Student: The target is bacterial elongation factor Tu: MSSDIININAKLTLYTKENGGRETGIGTGYRPNHVMEYLPNSTDFPTTYIGQIDFEKDRIYPGETENVKIMFLRHQNIEELLKKGRIWWIHEGTRKIGEAEVLEILSE

The starting nanobody is: EVQLVESGGGLVQPGRSLTLSCAASGFTMGDYILGWYRQAPGKQRELVAAIADDNIAYADSVKGRFTISRDNAKNSIYLQMNSLRPEDTALYYCAAFRFTTRNFYWGQGTQVTVSS

Structure prediction before any mutation:
Amino acid sequence: MSSDIININAKLTLYTKENGGRETGIGTGYRPNHVMEYLPNSTDFPTTYIGQIDFEKDRIYPGETENVKIMFLRHQNIEELLKKGRIWWIHEGTRKIGEAEVLEILSE
Amino acid sequence: EVQLVESGGGLVQPGRSLTLSCAASGFTMGDYILGWYRQAPGKQRELVAAIADDNIAYADSVKGRFTISRDNAKNSIYLQMNSLRPEDTALYYCAAFRFTTRNFYWGQGTQVTVSS
Repeated sequence: MSSDIININAKLTLYTKENGGRETGIGTGYRPNHVMEYLPNSTDFPTTYIGQIDFEKDRIYPGETENVKIMFLRHQNIEELLKKGRIWWIHEGTRKIGEAEVLEILSE
Repeated sequence: EVQLVESGGGLVQPGRSLTLSCAASGFTMGDYILGWYRQAPGKQRELVAAIADDNIAYADSVKGRFTISRDNAKNSIYLQMNSLRPEDTALYYCAAFRFTTRNFYWGQGTQVTVSS
């Protein structure tokens, strides 16, 4: 167990290609940008967080919704943002390619 | 064995710039998140900037002023710190983290002091 990790179960939805999502699926170990909040009326890109997305399936494809595990580094000042039911967005660079919802905060 | 060696710290005046460097060895780049942490006296260690694959995260307090970068050929990461403020004073650590093993590796730290 590591005190440097926040472990959660989450519901991940990847948008379809037509809705701005990826052209290809993701594999386990995927480390996108996690965006918790957008800055209104700003051209600055919002604060992002690093978290690894893991799952059993071979790939998750655009348009799919799957239960996943996500590990975040604790020292990102993210702990108070991760609460059951919280929704946030998945980015590659400036592209929003999906969203996620906290299902459960894990003790380990 | 992962080894991290920082350099580039020092005493600078407010508003000036510094570049921190971290040479890394003993790992495969794609498995690790690399980053910079800092700890000021009496405060908890906090993430300053991290890079994972092509994705970068910054703490709110440094966004727009600091830039993390990676040079794969030199197996190194850098932190360009612009518009330095007294509150940026801290011991800065290079770090590597591998989610699969949940191990953090730390350098020795390099001191940055921003003062008139």

How does it sit?

Tutor: All structures and binding outcomes here are computed from modelled interfaces, not measured. Numbering is sequential along each chain, not an antibody scheme. The binder's CDR3 loop lays phenylalanines over a hydrophobic patch around target Ile5 and Leu73. CDR1 and CDR2 surround target Arg31, and CDR2 also covers target Ile50. This design is our first reference, the running best on which each round builds.

Student: What happens with binder Ile33 to Asp, Phe99 to Val and Arg102 to Lys?

Tutor: Ile33 rests against target Arg31, Phe99 spans target Ile5, Arg31, Gln52, Met71 and Leu73, and Arg102 forms a salt bridge with target Glu108. The variant ranks far worse. No reliable pose emerges, though lost hydrophobic surface is a plausible cause.

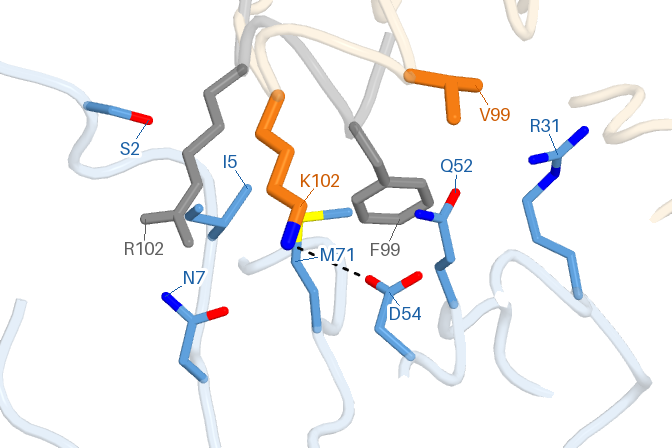
Phe99 to Val and Arg102 to Lys near target Ile5 and Met71, with old side chains gray, new ones orange and target residues blue. Only one of the repeated predictions is pictured each time, with dashes for its possible hydrogen bonds; some don't hold up in repeat predictions, and the text doesn't count them.

Student: And Asp31 to Asn, Phe99 to Tyr and Arg102 to His?

Tutor: Binder Asp31 only grazes target Arg31, while the other two hold the patch and target Glu108. This ranks worse. Its placement is uncertain, so contacts cannot explain why.

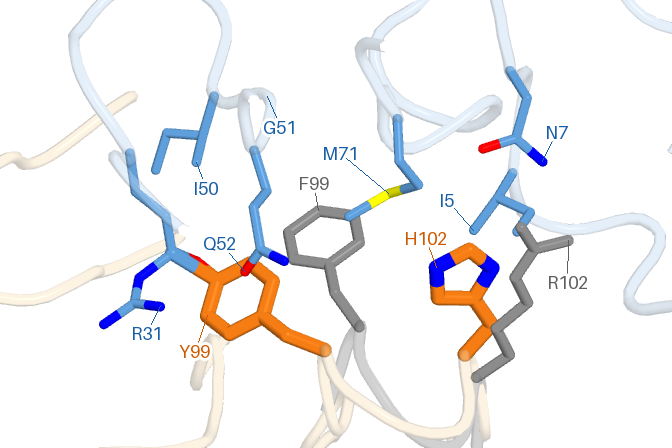
Phe99 to Tyr and Arg102 to His near target Ile5 and Gln52.

Student: What about Ile56 to Ser, Phe97 to Tyr and Arg102 to Leu?

Tutor: Ile56's backbone hydrogen-bonds to target Thr48, Phe97 touches target Ile5 and Leu73, and Arg102 pairs with target Glu108. The round ranks worse. Ser56 and Tyr97 keep those contacts, but the salt bridge goes, and binder Phe99 and Phe104 lose some packing, suggesting a less snug CDR3.

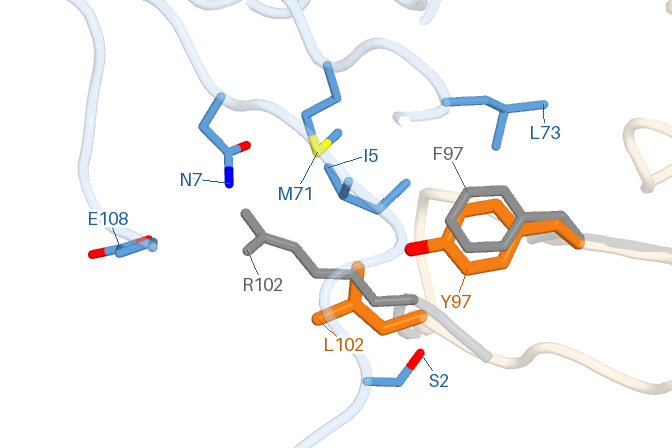
Phe97 to Tyr and Arg102 to Leu near target Ile5, Leu73 and Glu108.

Student: Ile33 to Val with Phe104 to Gln?

Tutor: Ile33 meets target Arg31, and Phe104 lies against target Asp4 and Leu73. The pair ranks about the same, so the reference stays. Val33 now touches target Ile50 and Gln104 hydrogen-bonds to target Asp4, apparently an even trade.

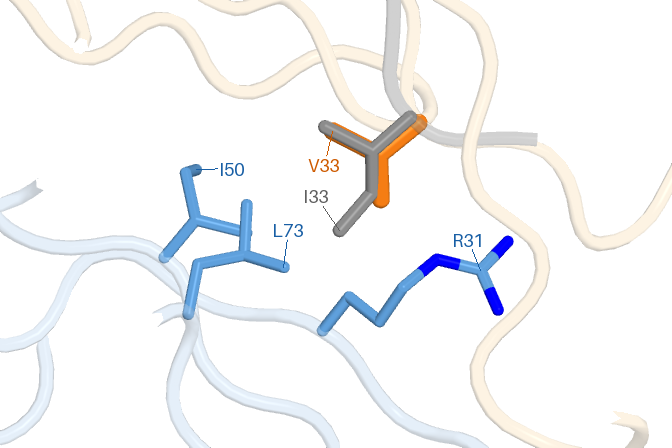
Ile33 to Val among target Arg31, Ile50 and Leu73.

Student: How do Asn55 to Thr, Phe97 to Leu and Arg102 to Gly fare?

Tutor: Asn55 bonds to the backbone of target Arg31 and touches target Pro32 and Asn33; the others meet the patch and target Glu108. Together they rank far worse. Without a dependable pose, the cause stays open.

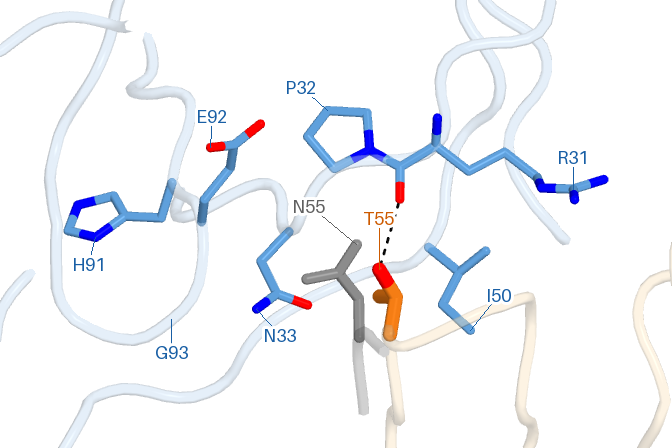
Asn55 to Thr beside target Arg31, Pro32 and Asn33.

Student: And Asp53 to Gly with Phe99 to Val?

Tutor: Asp53 makes a salt bridge to target Arg31, and Phe99 covers the patch. The result ranks far worse. It has no settled pose, perhaps because a charge pair and hydrophobic bulk disappear together.

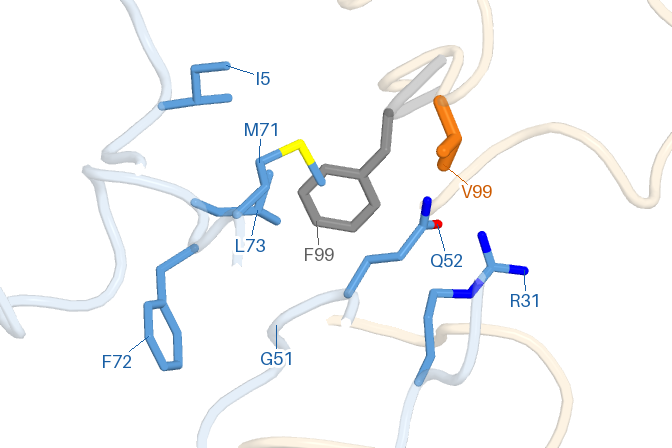
Phe99 to Val near target Ile5, Met71 and Leu73.

Student: Ile33 to Asn with Phe97 to Tyr?

Tutor: Ile33 leans on target Arg31, and Phe97 on target Ile5 and Leu73. This ranks far worse, with no trustworthy placement. Both changes add polar groups, which may be costly to bury.

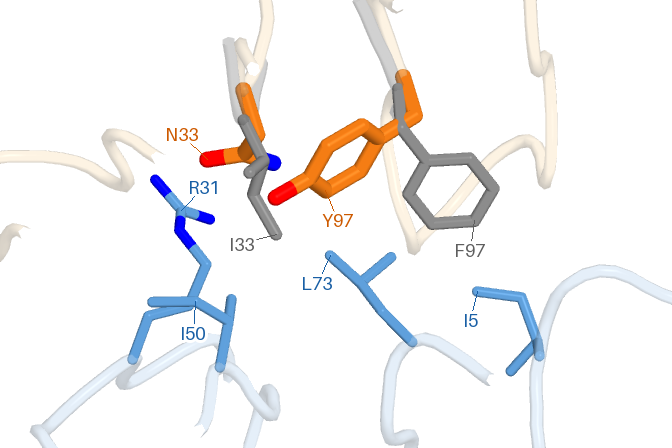
Phe97 to Tyr and Ile33 to Asn near target Ile5, Arg31 and Leu73.

Student: What of Ala52 to Leu, Thr100 to Ser and Phe104 to Gln?

Tutor: Ala52 touches target Arg31 and Ile50, Thr100 has no steady partner, and Phe104 meets target Asp4 and Leu73. The design ranks better and becomes the reference. Leu52 keeps alanine's partners and may fill the space more fully. Ser100 stays free, and Gln104 bonds to the backbone of target Met1. Binder Asp54 gains a hydrogen bond to target Asn33, and Asn55 switches its bonding to target Pro32 and Thr48, though binder Leu47 loses its bond to target His75. No single change can be credited.

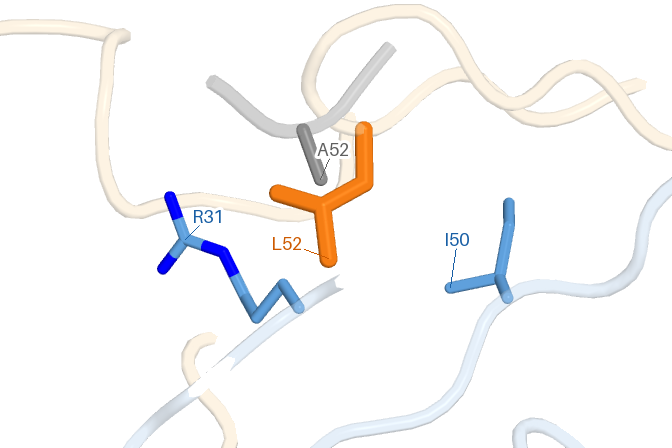
Ala52 to Leu beside target Arg31 and Ile50.

Student: Then Asp31 to Glu, Asp54 to Thr and Ala57 to Val?

Tutor: In this reference, Asp31 pairs with target Arg31, Asp54 bonds to target Asn33, and Ala57 touches target Gln76. The variant ranks worse. Thr54 keeps its bond and Val57 adds target Ile50, but Glu31 hardly meets the arginine, so the longer acid may fit that salt bridge poorly.

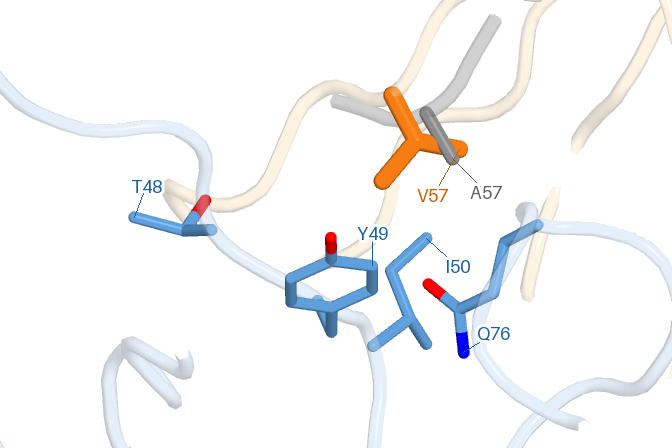
Ala57 to Val near target Ile50 and Gln76.

Student: What about Ile33 to Leu, Leu52 to Pro and Phe99 to His?

Tutor: All three touch target Ile50, with Ile33 also on target Leu73, Leu52 on target Arg31, and Phe99 across the patch. The combination ranks far worse. Its pose is unresolved; proline may distort CDR2, and histidine may be too polar.

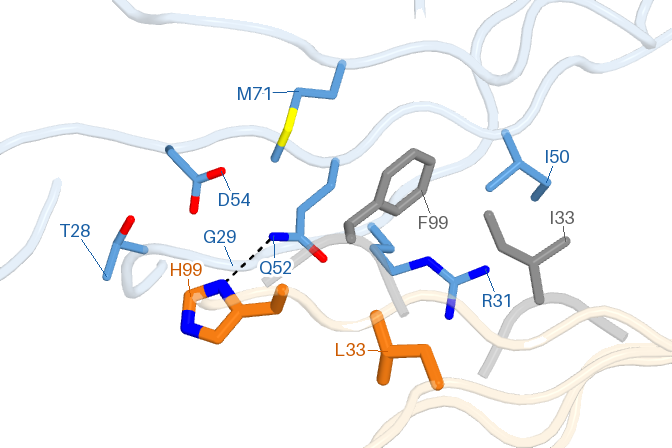
Phe99 to His and Ile33 to Leu near target Arg31, Ile50 and Met71.

Student: Ile51 to Arg with Phe97 to Leu?

Tutor: Ile51 just brushes target Ile50, and Phe97 sits on target Ile5. This ranks better, and both changes carry forward. The new residues make the same contacts, which leaves the gain unexplained, but position 97 evidently needs no aromatic ring.

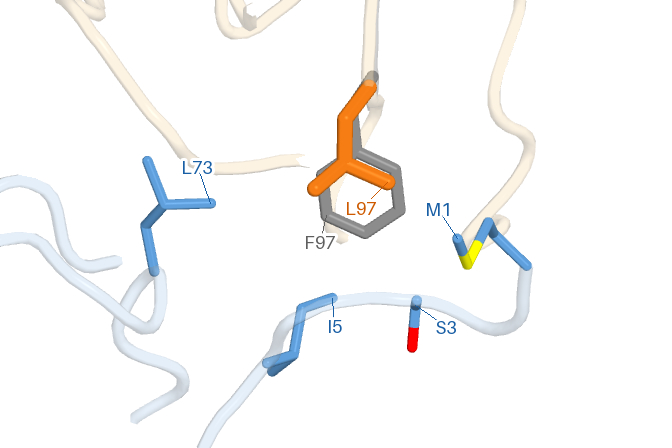
Phe97 to Leu near target Ile5 and Leu73.

Student: And Gly30 to Arg, Ile33 to Val and Phe99 to Leu?

Tutor: Gly30's backbone bonds to target Arg31, Ile33 touches target Ile50 and Leu73, and Phe99 spans target Ile5, Ile50 through Gln52, Met71 and Phe72. The trio ranks better, giving a new reference. Arg30 keeps the backbone bond, Val33 touches target Leu73, and Leu99 touches target Ile5, Gly51 and Gln52. Those reduced contacts don't explain the gain. Leucine may offer a mix of reach and hydrophobicity that valine, tyrosine and histidine lack at 99, though none is tested alone.

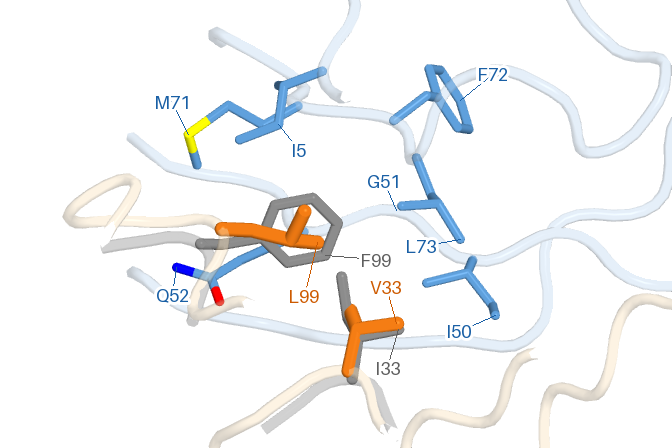
Phe99 to Leu and Ile33 to Val near target Ile5, Gln52 and Leu73.

Student: Asp54 to Asn with Arg102 to Tyr?

Tutor: Binder Asp54 bonds to target Asn33, while Arg102 touches target Ile5 and pairs with target Glu108. This ranks worse. Asn54 keeps the bond, and Tyr102 lies on target Met1 and Ile5 and bonds to target Asn7. Losing either charge could matter, as could the ring's bulk.

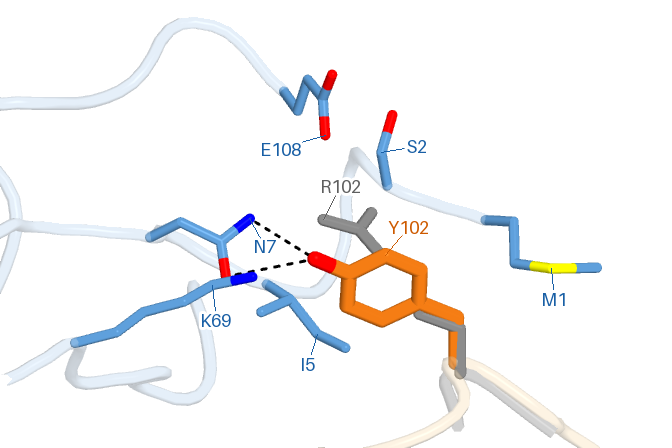
Arg102 to Tyr near target Ile5, Asn7 and Glu108.

Student: Ala57 to Tyr with Arg102 to Gly?

Tutor: Ala57 touches target Gln76, and Arg102 still holds target Ile5 and Glu108. The pair ranks better and joins the reference. Tyr57 keeps alanine's contact and adds a hydrogen bond to the backbone of target His75. Gly102 makes almost no contact, while binder Leu97 and Gln104 engage target Asp4. These gains may outweigh losing the salt bridge and a bond from binder Asp60 to target Asn77.

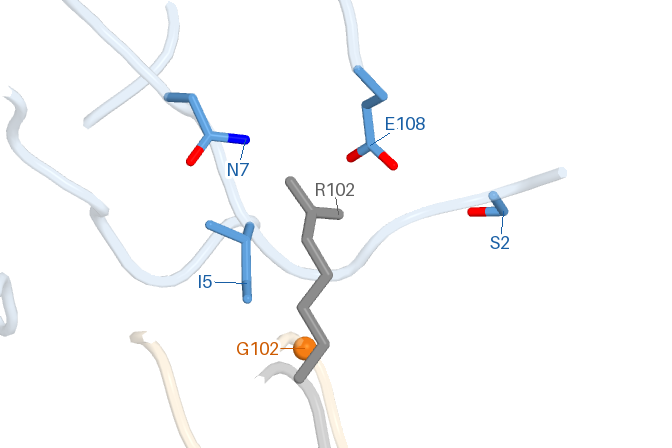
Arg102 to Gly near target Ile5 and Glu108.

Student: How about Arg30 to Ile, Asn55 to Thr and Ser100 to Arg?

Tutor: Arg30's backbone bonds to target Arg31, Asn55 bonds to target Pro32, Asn33 and Thr48, and Ser100 skims target Gln52, Asp54 and Met71. The round ranks far worse. Ile30 keeps its bond and Arg100 gains a salt bridge to target Asp54, but Thr55 bonds only to target Asn33. That thinner network is a likely cause.

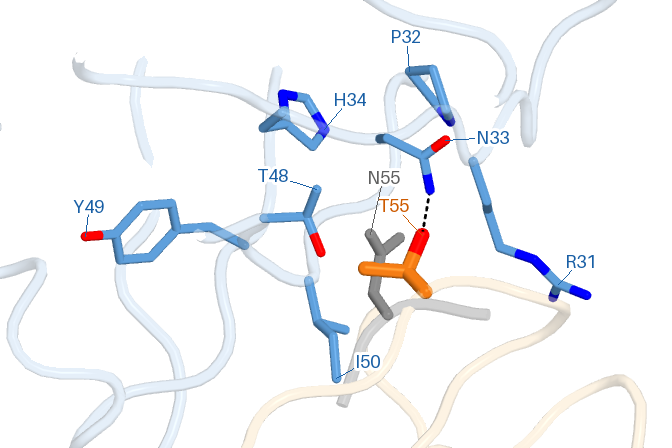
Asn55 to Thr among target Pro32, Asn33 and Thr48.

Student: And Leu52 to Phe, Asp53 to Tyr and Leu97 to Ile?

Tutor: Leu52 lies against target Arg31 and Ile50, Asp53 pairs with that arginine, and Leu97 touches target Asp4 and Ile5. This ranks far worse. Phe52 and Ile97 keep their partners, but Tyr53 merely rests on the arginine, which also loses its links to binder Arg30 and Asp31. Dismantling that polar cluster probably hurts.

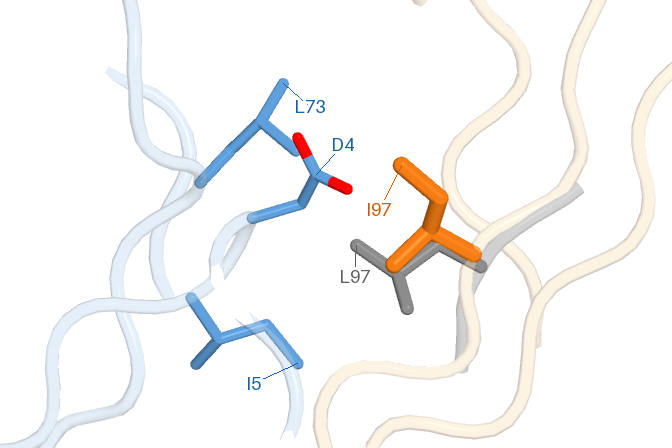
Leu97 to Ile near target Asp4, Ile5 and Leu73.

Student: What about Ala50 to Val, Asp53 to Glu and Asn55 to Met?

Tutor: Binder Ala50 grazes target Ile50 and Leu73, Asp53 pairs with target Arg31, and Asn55 makes its hydrogen-bond network. The variant ranks far worse. Val50 reaches target Leu73 and Glu53 keeps the salt bridge, but Met55 only leans on target Arg31, and binder Asp54 and Gln104 lose their bonds. Missing hydrogen bonds again look responsible.

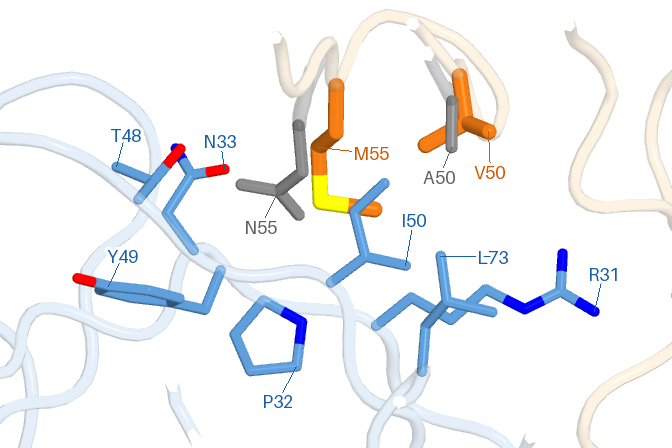
Asn55 to Met and Ala50 to Val near target Arg31, Asn33 and Leu73.

Student: Which design is best overall?

Tutor: The reference carrying Arg30, Val33, Arg51, Leu52, Tyr57, Leu97, Leu99, Ser100, Gly102 and Gln104. It ranks far better than the start, with a confidently predicted interface: EVQLVESGGGLVQPGRSLTLSCAASGFTMRDYVLGWYRQAPGKQRELVAARLDDNIYYADSVKGRFTISRDNAKNSIYLQMNSLRPEDTALYYCAALRLSTGNQYWGQGTQVTVSS

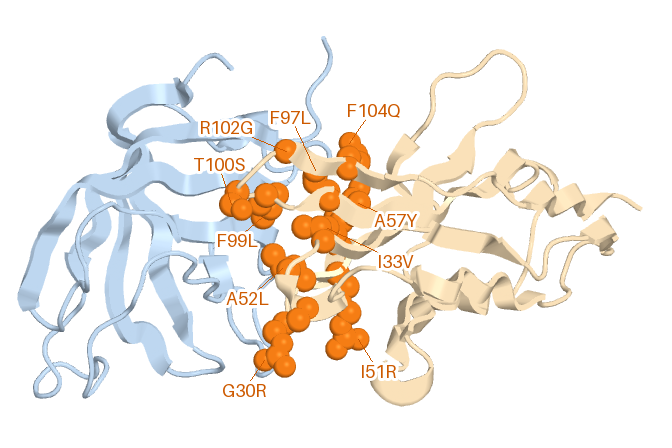
The whole final complex, with the target pale blue, the binder pale orange and side chains that differ from the start as orange spheres.

Student: So what does this target want from a binder?

Tutor: The changes come in groups, so these preferences are inferences. The predictions favor aspartates at binder positions 31 and 53 to pair with target Arg31, with Leu52 packed alongside. They favor Asn55, whose amide can both donate and accept hydrogen bonds among target Pro32, Asn33 and Thr48, supported by binder Asp54. Tyr57 and Gln104 add bonds to target His75 and Asp4.

Over target Ile5, Ile50 and Leu73, they favor moderately sized hydrophobic side chains: Val33, Leu97 and Leu99. The salt bridge from binder position 102 appears dispensable.

They disfavor replacing binder Asn55, removing the acid at 53, putting polar groups at 33, 97 or 99, and shrinking 99 to valine.